# Designing a nanobody against a Pedobacter lyase family enzyme

How can one binder satisfy a patch of protein where acidic and basic side chains sit among aromatic rings? Covering the rings shields them from water, but covering a charge is costly unless it finds a partner. That is the problem at this site on a Pedobacter enzyme of the catechol 2,3-dioxygenase-like lactoylglutathione lyase family.

The target sequence, possibly a single domain, is: MNTDLKYKVLFVKSEETSVKFFINKLGFKMYQKIEINGKVYPLLQNENKDLMAFMENAGKDEVNVLNTDDCLRDYYLFKQRNIQTLGKPQYDHKGLTIGFNDPSGSRFMLLEERDYTDA

The starting nanobody is: QVQLVETGGGLVQAGGSLRLSCAASGNIFSINDMGWFRQAPGKQRELVAAIIGGGIIDYADSVKGRFTISRDNTKGSVYLQMNSLKPEDTAVYYCAAYIRTSSGYSRTYWGRGTQVTVSS

The predicted pose of the binder on its target:
Amino acid sequence: MNTDLKYKVLFVKSEETSVKFFINKLGFKMYQKIEINGKVYPLLQNENKDLMAFMENAGKDEVNVLNTDDCLRDYYLFKQRNIQTLGKPQYDHKGLTIGFNDPSGSRFMLLEERDYTDA
Amino acid sequence: QVQLVETGGGLVQAGGSLRLSCAASGNIFSINDMGWFRQAPGKQRELVAAIIGGGIIDYADSVKGRFTISRDNTKGSVYLQMNSLKPEDTAVYYCAAYIRTSSGYSRTYWGRGTQVTVSS
């Protein structure tokens, strides 16, 4: 099988609020509109050409994990833009992380993957 | 490139103390993070303590209050003071240095490891 991820769907508490935040504060761009189960969603694109859409998942509290190439840079960028993080950068088993909530109250984690395997 | 050499491991009785040292050489001024990871036989390598960026310190919950990490940026050295050692602390301890350049190149360098054995 030769398959790729076409786009991600992130589950958030408010689709409109999260879309505005990602465009206005995180620099995402409107790429196109897509239809899922009869409803139209904005499909956003980051600088790395990754595509994502947002869906409301009322009553469920999940953490959305996004890759970053530099978690520490993003931490200080968030401070510069008055985006409050959930504590300071921390290591987990996959790499360096930082948590934040968007204005809808949806939980996010930035993950900078690091290779812990012995060479 | 960075080379890392750990010292200070050994055999110690439970409740005892050890101090690990890691000397870095090579391109030490590009080091973003330094720290200590450990690996017991059959287990995944796990964080023990790290100094991230300009001084953000992260400890594994299992070692908080017992271990203290410190760094000498002028020598490229990192140290781990381990107090109140438990048999569960038995592992190979690895020094790690994470390099990131302005061009986006990044890599973690590992030392050879030093054995710490805590007997009951």

Numbering runs sequentially along each chain and follows no antibody scheme. All structures and binding effects here are computed, and however reasonable they look, none has been measured. A script picks substitutions in the nanobody, and each result is compared with the working design, the best so far. At first that is the starting nanobody, which has no reliable placement on the target.

1. What happens with D to E at position 33, I to Q at position 56 and Y to E at position 98? The design is expected to be a weaker binder. The substitutions span all three binding loops, CDR1 to CDR3, and trade two hydrophobic side chains for polar ones. Neither version docks convincingly, so contacts cannot explain the loss.

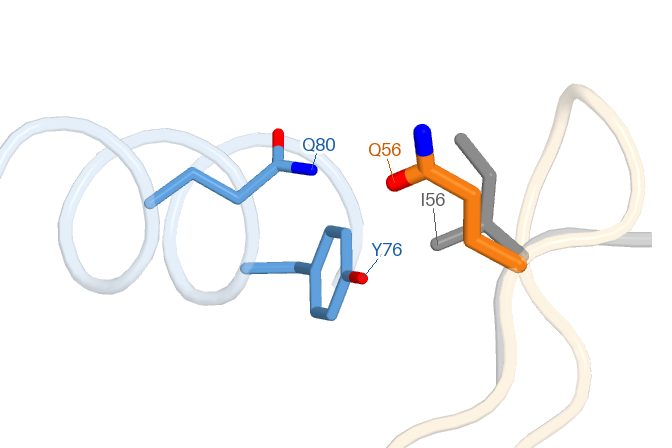
I to Q at position 56 with target Y76 and Q80, the old binder overlaid on the new pose; in close-ups the old side chain is gray, the new one orange and the target blue. Each close-up shows one of several predicted models, with close polar atoms joined by dashes; the discussion ignores those that don't recur across predictions.

2. What about Y to R at position 98 alone? This too is expected to be a weaker binder. A flexible positive side chain replaces an aromatic ring in CDR3, and the placement stays uncertain.

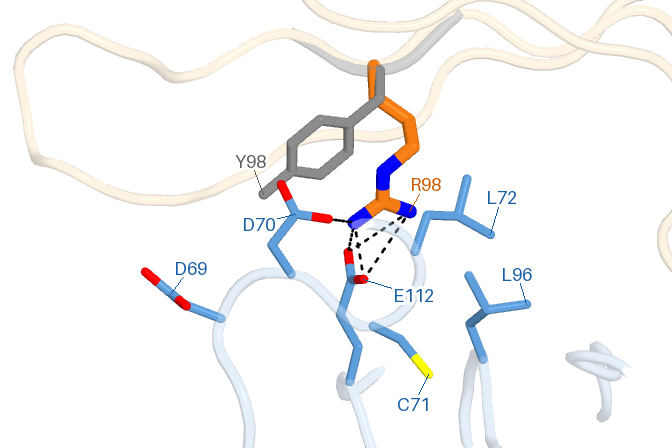
Y to R at position 98 with target D69, D70, C71, L72, L96 and E112, the old binder overlaid on the new pose.

3. How does D to V at position 58 fare? A weaker binder is expected. This CDR2 position exchanges its carboxylate for a small hydrophobic branch, with no trustworthy pose to show why that hurts.

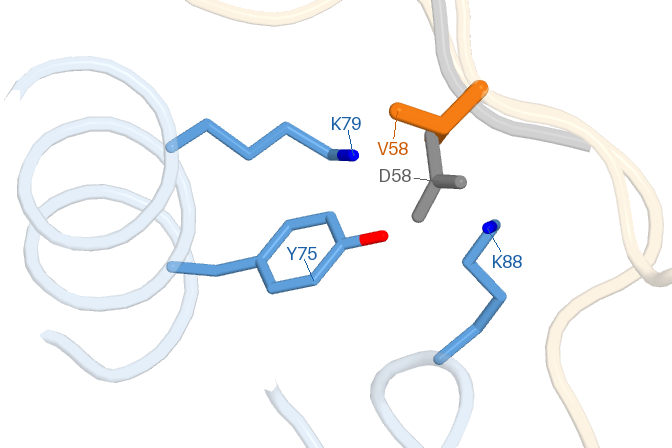
D to V at position 58 with target Y75, K79 and K88, the old binder overlaid on the new pose.

4. What comes of G to D at position 53 with I to L at position 57? The pair is expected to make a weaker binder. Losing glycine can restrict a loop such as CDR2, but without a settled pose that is only a guess.

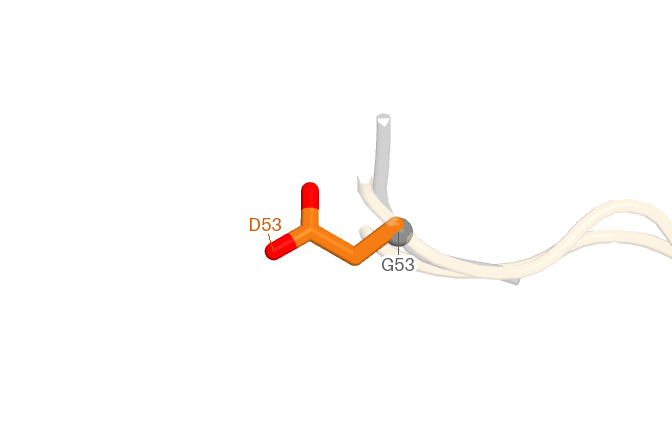
G to D at position 53, the old binder overlaid on the new pose, with no target residue near enough to draw.

5. Suppose the changes are N to I at position 32, S to R at position 102 and S to G at position 106? The design is expected to bind about as well as before. These CDR1 and CDR3 substitutions leave the docking unresolved and are not kept.

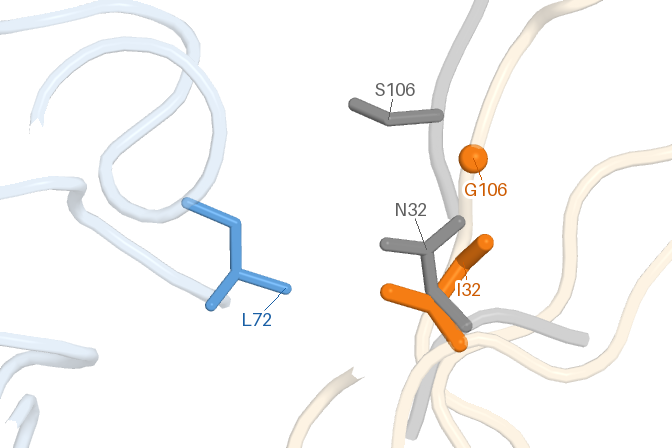
N to I at position 32 and S to G at position 106, with target L72.

6. What does D to Y at position 58 do? It is expected to give a weaker binder. A large ring, like the small valine earlier, fails to improve on aspartate, and again no dependable contacts emerge.

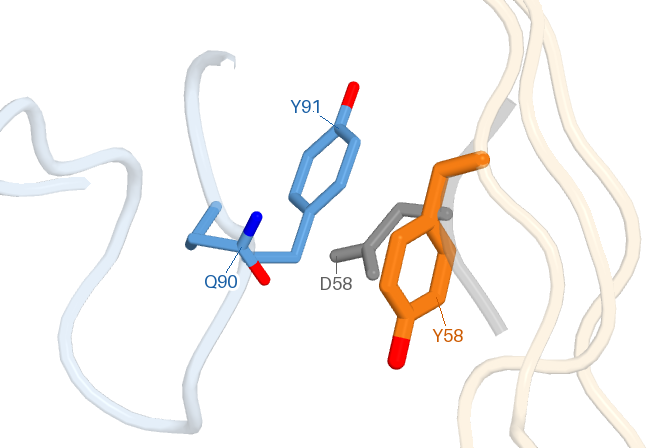
D to Y at position 58, with target Q90 and Y91.

7. And N to R at position 32? This design is expected to be a stronger binder, and it becomes the working design. A credible pose appears, with R32 in CDR1 forming a salt bridge to target D70 and resting against target L72. Arginine plausibly suits this spot because its hydrocarbon stem can cover the leucine while its charged tip reaches the acid. Asparagine and isoleucine cannot do both.

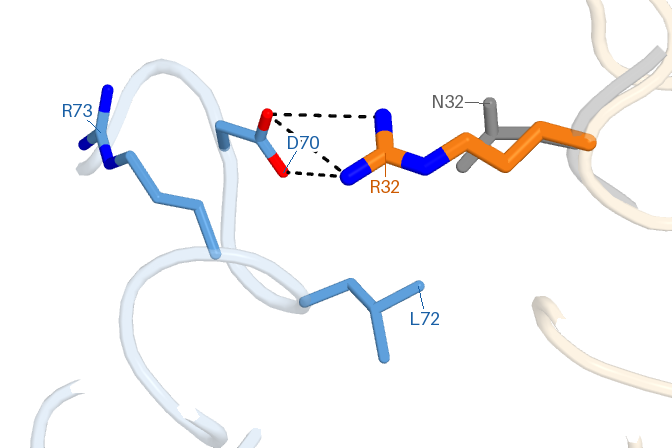
N to R at position 32, with target D70, L72 and R73.

8. What follows from D to Q at position 58, Y to F at position 98 and T to D at position 108? Together they are expected to make a stronger binder, and all three are carried forward. Q58 keeps the aspartate's contact with target Q90 and hydrogen bond to the target Y91 backbone, and now lies against Y91 too. F98 gives up the tyrosine's hydrogen bond to target E112 but stays against target R114 and gains Y91. D108 in CDR3 pairs with R114, where threonine had no lasting contact. Meanwhile, binder R32 gains a salt bridge to E112, though it nears the like charge of R114, and binder D33 loses its bridge to R114. No single substitution can claim the gain.

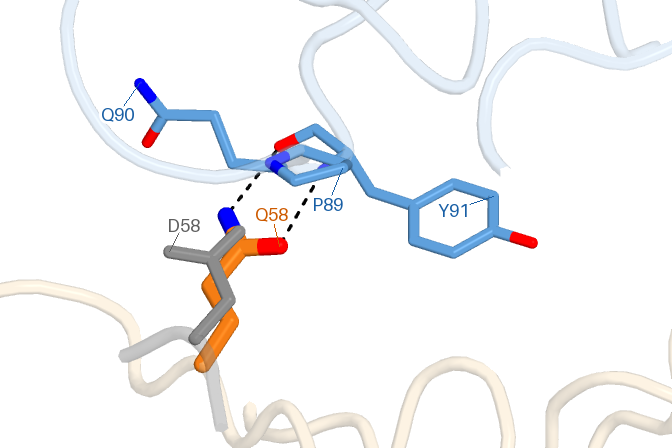
D to Q at position 58, with target P89, Q90 and Y91.

9. How about I to M at position 56, Q to S at position 58 and S to W at position 106? The result is expected to be a weaker binder. M56 meets the same target residues as isoleucine: Y75, K88 and P89. W106 turns a glancing contact into a snug one with target E112 and R114, and hydrogen bonds to the target D69 backbone. S58 keeps the bond to the target Y91 backbone but no longer nestles against Q90 and Y91, a loss that may outweigh the tryptophan's additions.

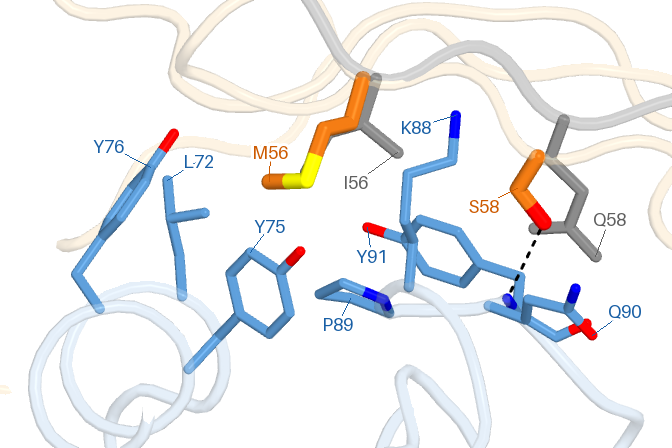
I to M at position 56 and Q to S at position 58, with target L72, Y75, Y76, K88, P89, Q90 and Y91.

10. What is the effect of F to H at position 98? The design is expected to be a much weaker binder. Histidine stays against target R114 and hydrogen bonds to target E112, but lets go of target Y91. Binder R32 also loses its bridge to E112, while binder D33 and R100 find new salt bridges. The likely lesson is that polar gains do not repay the loss of a larger, nonpolar ring here.

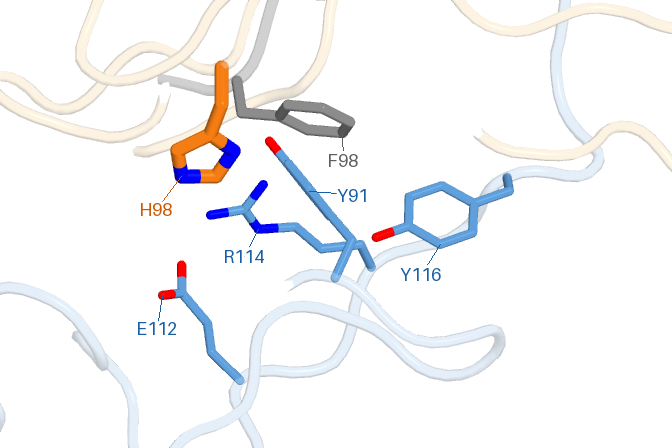
F to H at position 98, with target Y91, E112, R114 and Y116.

11. Where do G to D at position 55 and I to V at position 99 lead? They are expected to yield a stronger binder, which becomes the working design. D55 in CDR2 just grazes target Y76, where glycine had no lasting contact. V99 in CDR3 keeps isoleucine's backbone hydrogen bond to target R114, and binder W110 loses touch with target A119. These small differences do not explain the gain.

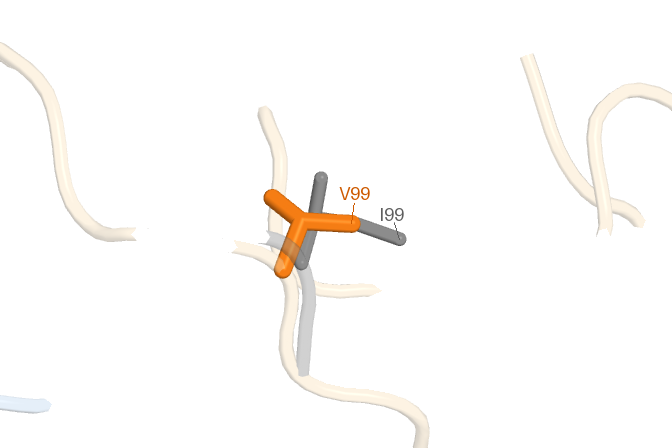
I to V at position 99, with no target residue near enough to draw.

12. What if CDR3 takes R to A at position 100, Y to L at position 105 and D to I at position 108? Expected binding is essentially unchanged, and the working design stays. A100 touches target D70 without arginine's salt bridge, and L105 loses the tyrosine's contacts with target E113 and R114. I108 drops the bridge to R114 but lies against it and target Y116, while binder T101 gains a backbone hydrogen bond with target D69. Either the lost bridges matter little or the new contacts compensate.

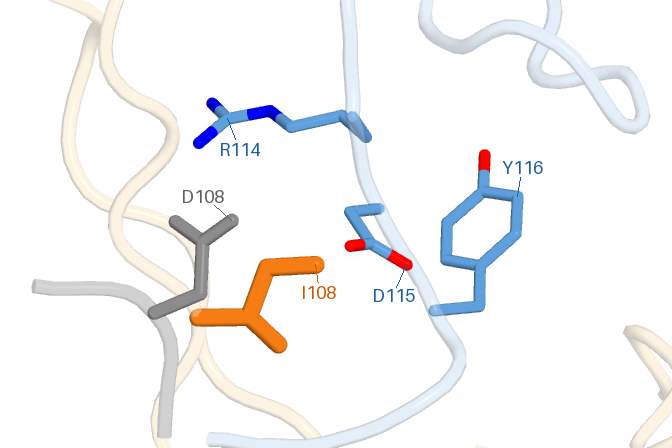
D to I at position 108, with target R114, D115 and Y116.

13. How does G to N at position 53 combine with F to H at position 98? A much weaker binder is expected. N53 sits more closely against target L72 than glycine did. H98 hydrogen bonds to target E112 and R114 but loses target Y91 and Y116, and binder R32 again parts from E112. Given design 10, histidine is the probable cause.

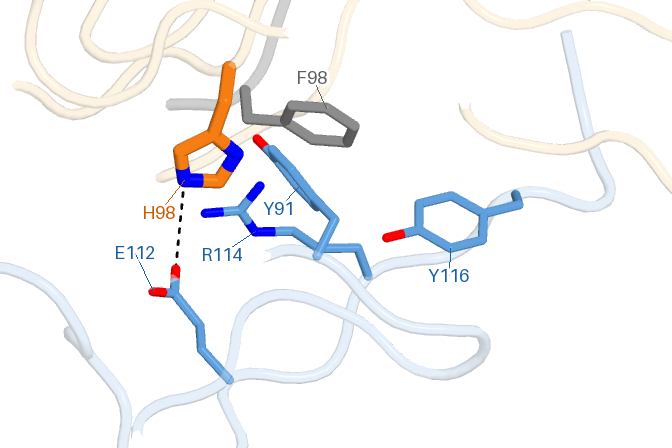
F to H at position 98, with target Y91, E112, R114 and Y116.

14. What about Q to D at position 58 and D to T at position 108? This return to the starting residues is expected to be a weaker binder. D58 keeps the hydrogen bond to the target Y91 backbone but no longer rests against that residue. T108 only skims target R114 and D115, with no salt bridge. The Q58 and D108 pair therefore seems useful, though their shares remain unknown.

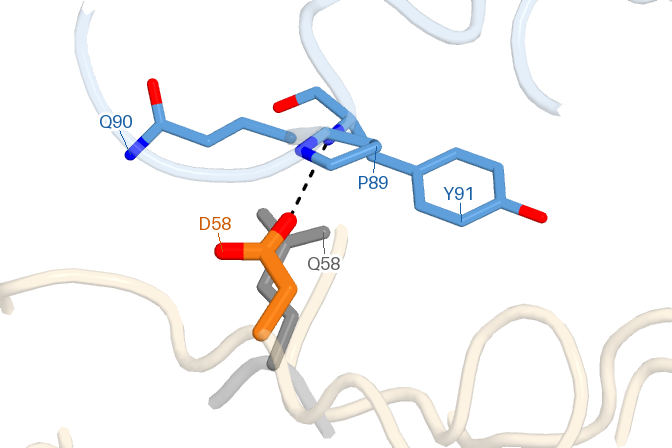
Q to D at position 58, with target P89, Q90 and Y91.

15. What results from D to Y at position 33 and R to D at position 100? The design is expected to be a much weaker binder, and its pose is no longer reliable. D33 had touched and hydrogen bonded to target Y91, despite the nearby like charge of target E112, and R100 had paired with target D70. Tyrosine may crowd the interface, or D100 may repel D70, which would fit the milder result with alanine.

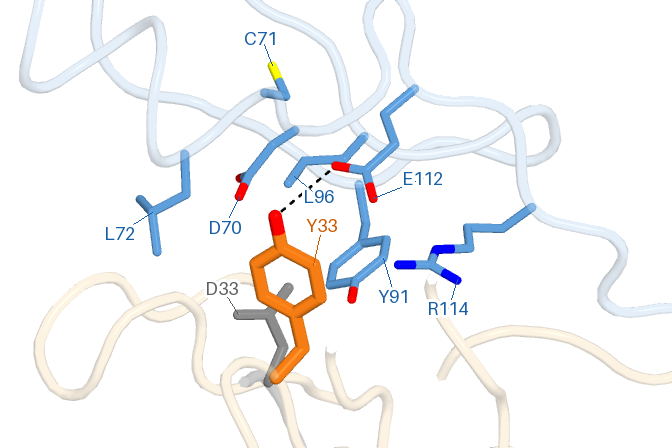
D to Y at position 33, with target D70, C71, L72, Y91, L96, E112 and R114.

16. How do D to L at position 33, F to S at position 98 and V to Y at position 99 fare? They are expected to make a much weaker binder, in a shifted pose. L33 touches target Y91 but cannot hydrogen bond to it. S98 keeps Y91 and loses target R114 and Y116, while Y99 loses the backbone bond to R114. Binder framework residues F37 and R45 also release Y116. The hold on R114 and Y116 seems to unravel, though no one substitution can be blamed.

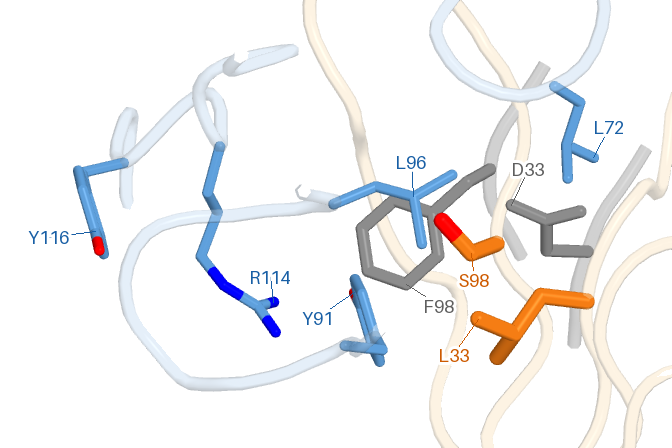
D to L at position 33 and F to S at position 98, with target L72, Y91, L96, R114 and Y116.

The best overall is design 11, which carries R32, D55, Q58, F98, V99 and D108. It is expected to be a much stronger binder than the start, and its modelled interface is moderately confident.

Its sequence is: QVQLVETGGGLVQAGGSLRLSCAASGNIFSIRDMGWFRQAPGKQRELVAAIIGGDIIQYADSVKGRFTISRDNTKGSVYLQMNSLKPEDTAVYYCAAFVRTSSGYSRDYWGRGTQVTVSS

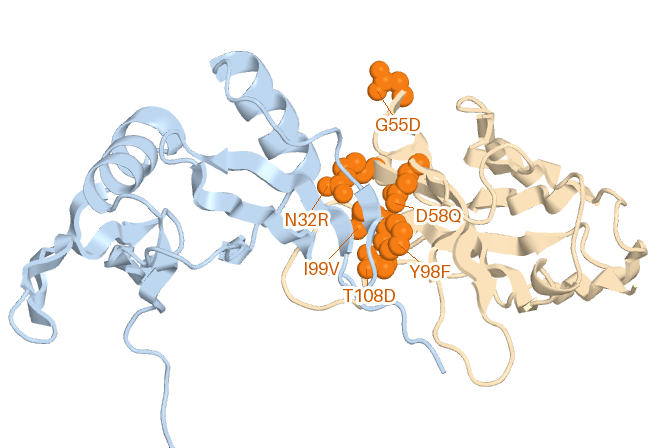
The whole final complex, with the target pale blue, the binder pale orange and the side chains that differ from the start as orange spheres.

So what does this target want? The predictions most clearly favor arginine at binder position 32, reaching target D70 and E112 across L72, and phenylalanine at position 98, against target Y91, R114 and Y116. They also favor glutamine at 58, which both touches Y91 and bonds to its backbone, together with aspartate at 108 beside R114, although a design with isoleucine at 108 holds level. D55 and V99 are favored as a pair, for unclear reasons.

Around these, binder I52 and I56 cover the hydrophobic surface near target L72, Y75 and P89, while framework residues F37, R45 and W110 hold target Y116 and L47 meets Y91. The predictions argue against histidine or a charged residue at 98, and against valine or tyrosine at 58. More tentatively, since these substitutions come only in combinations, they discourage replacing D33, putting an acid at 100, or using serine at 58 or 98.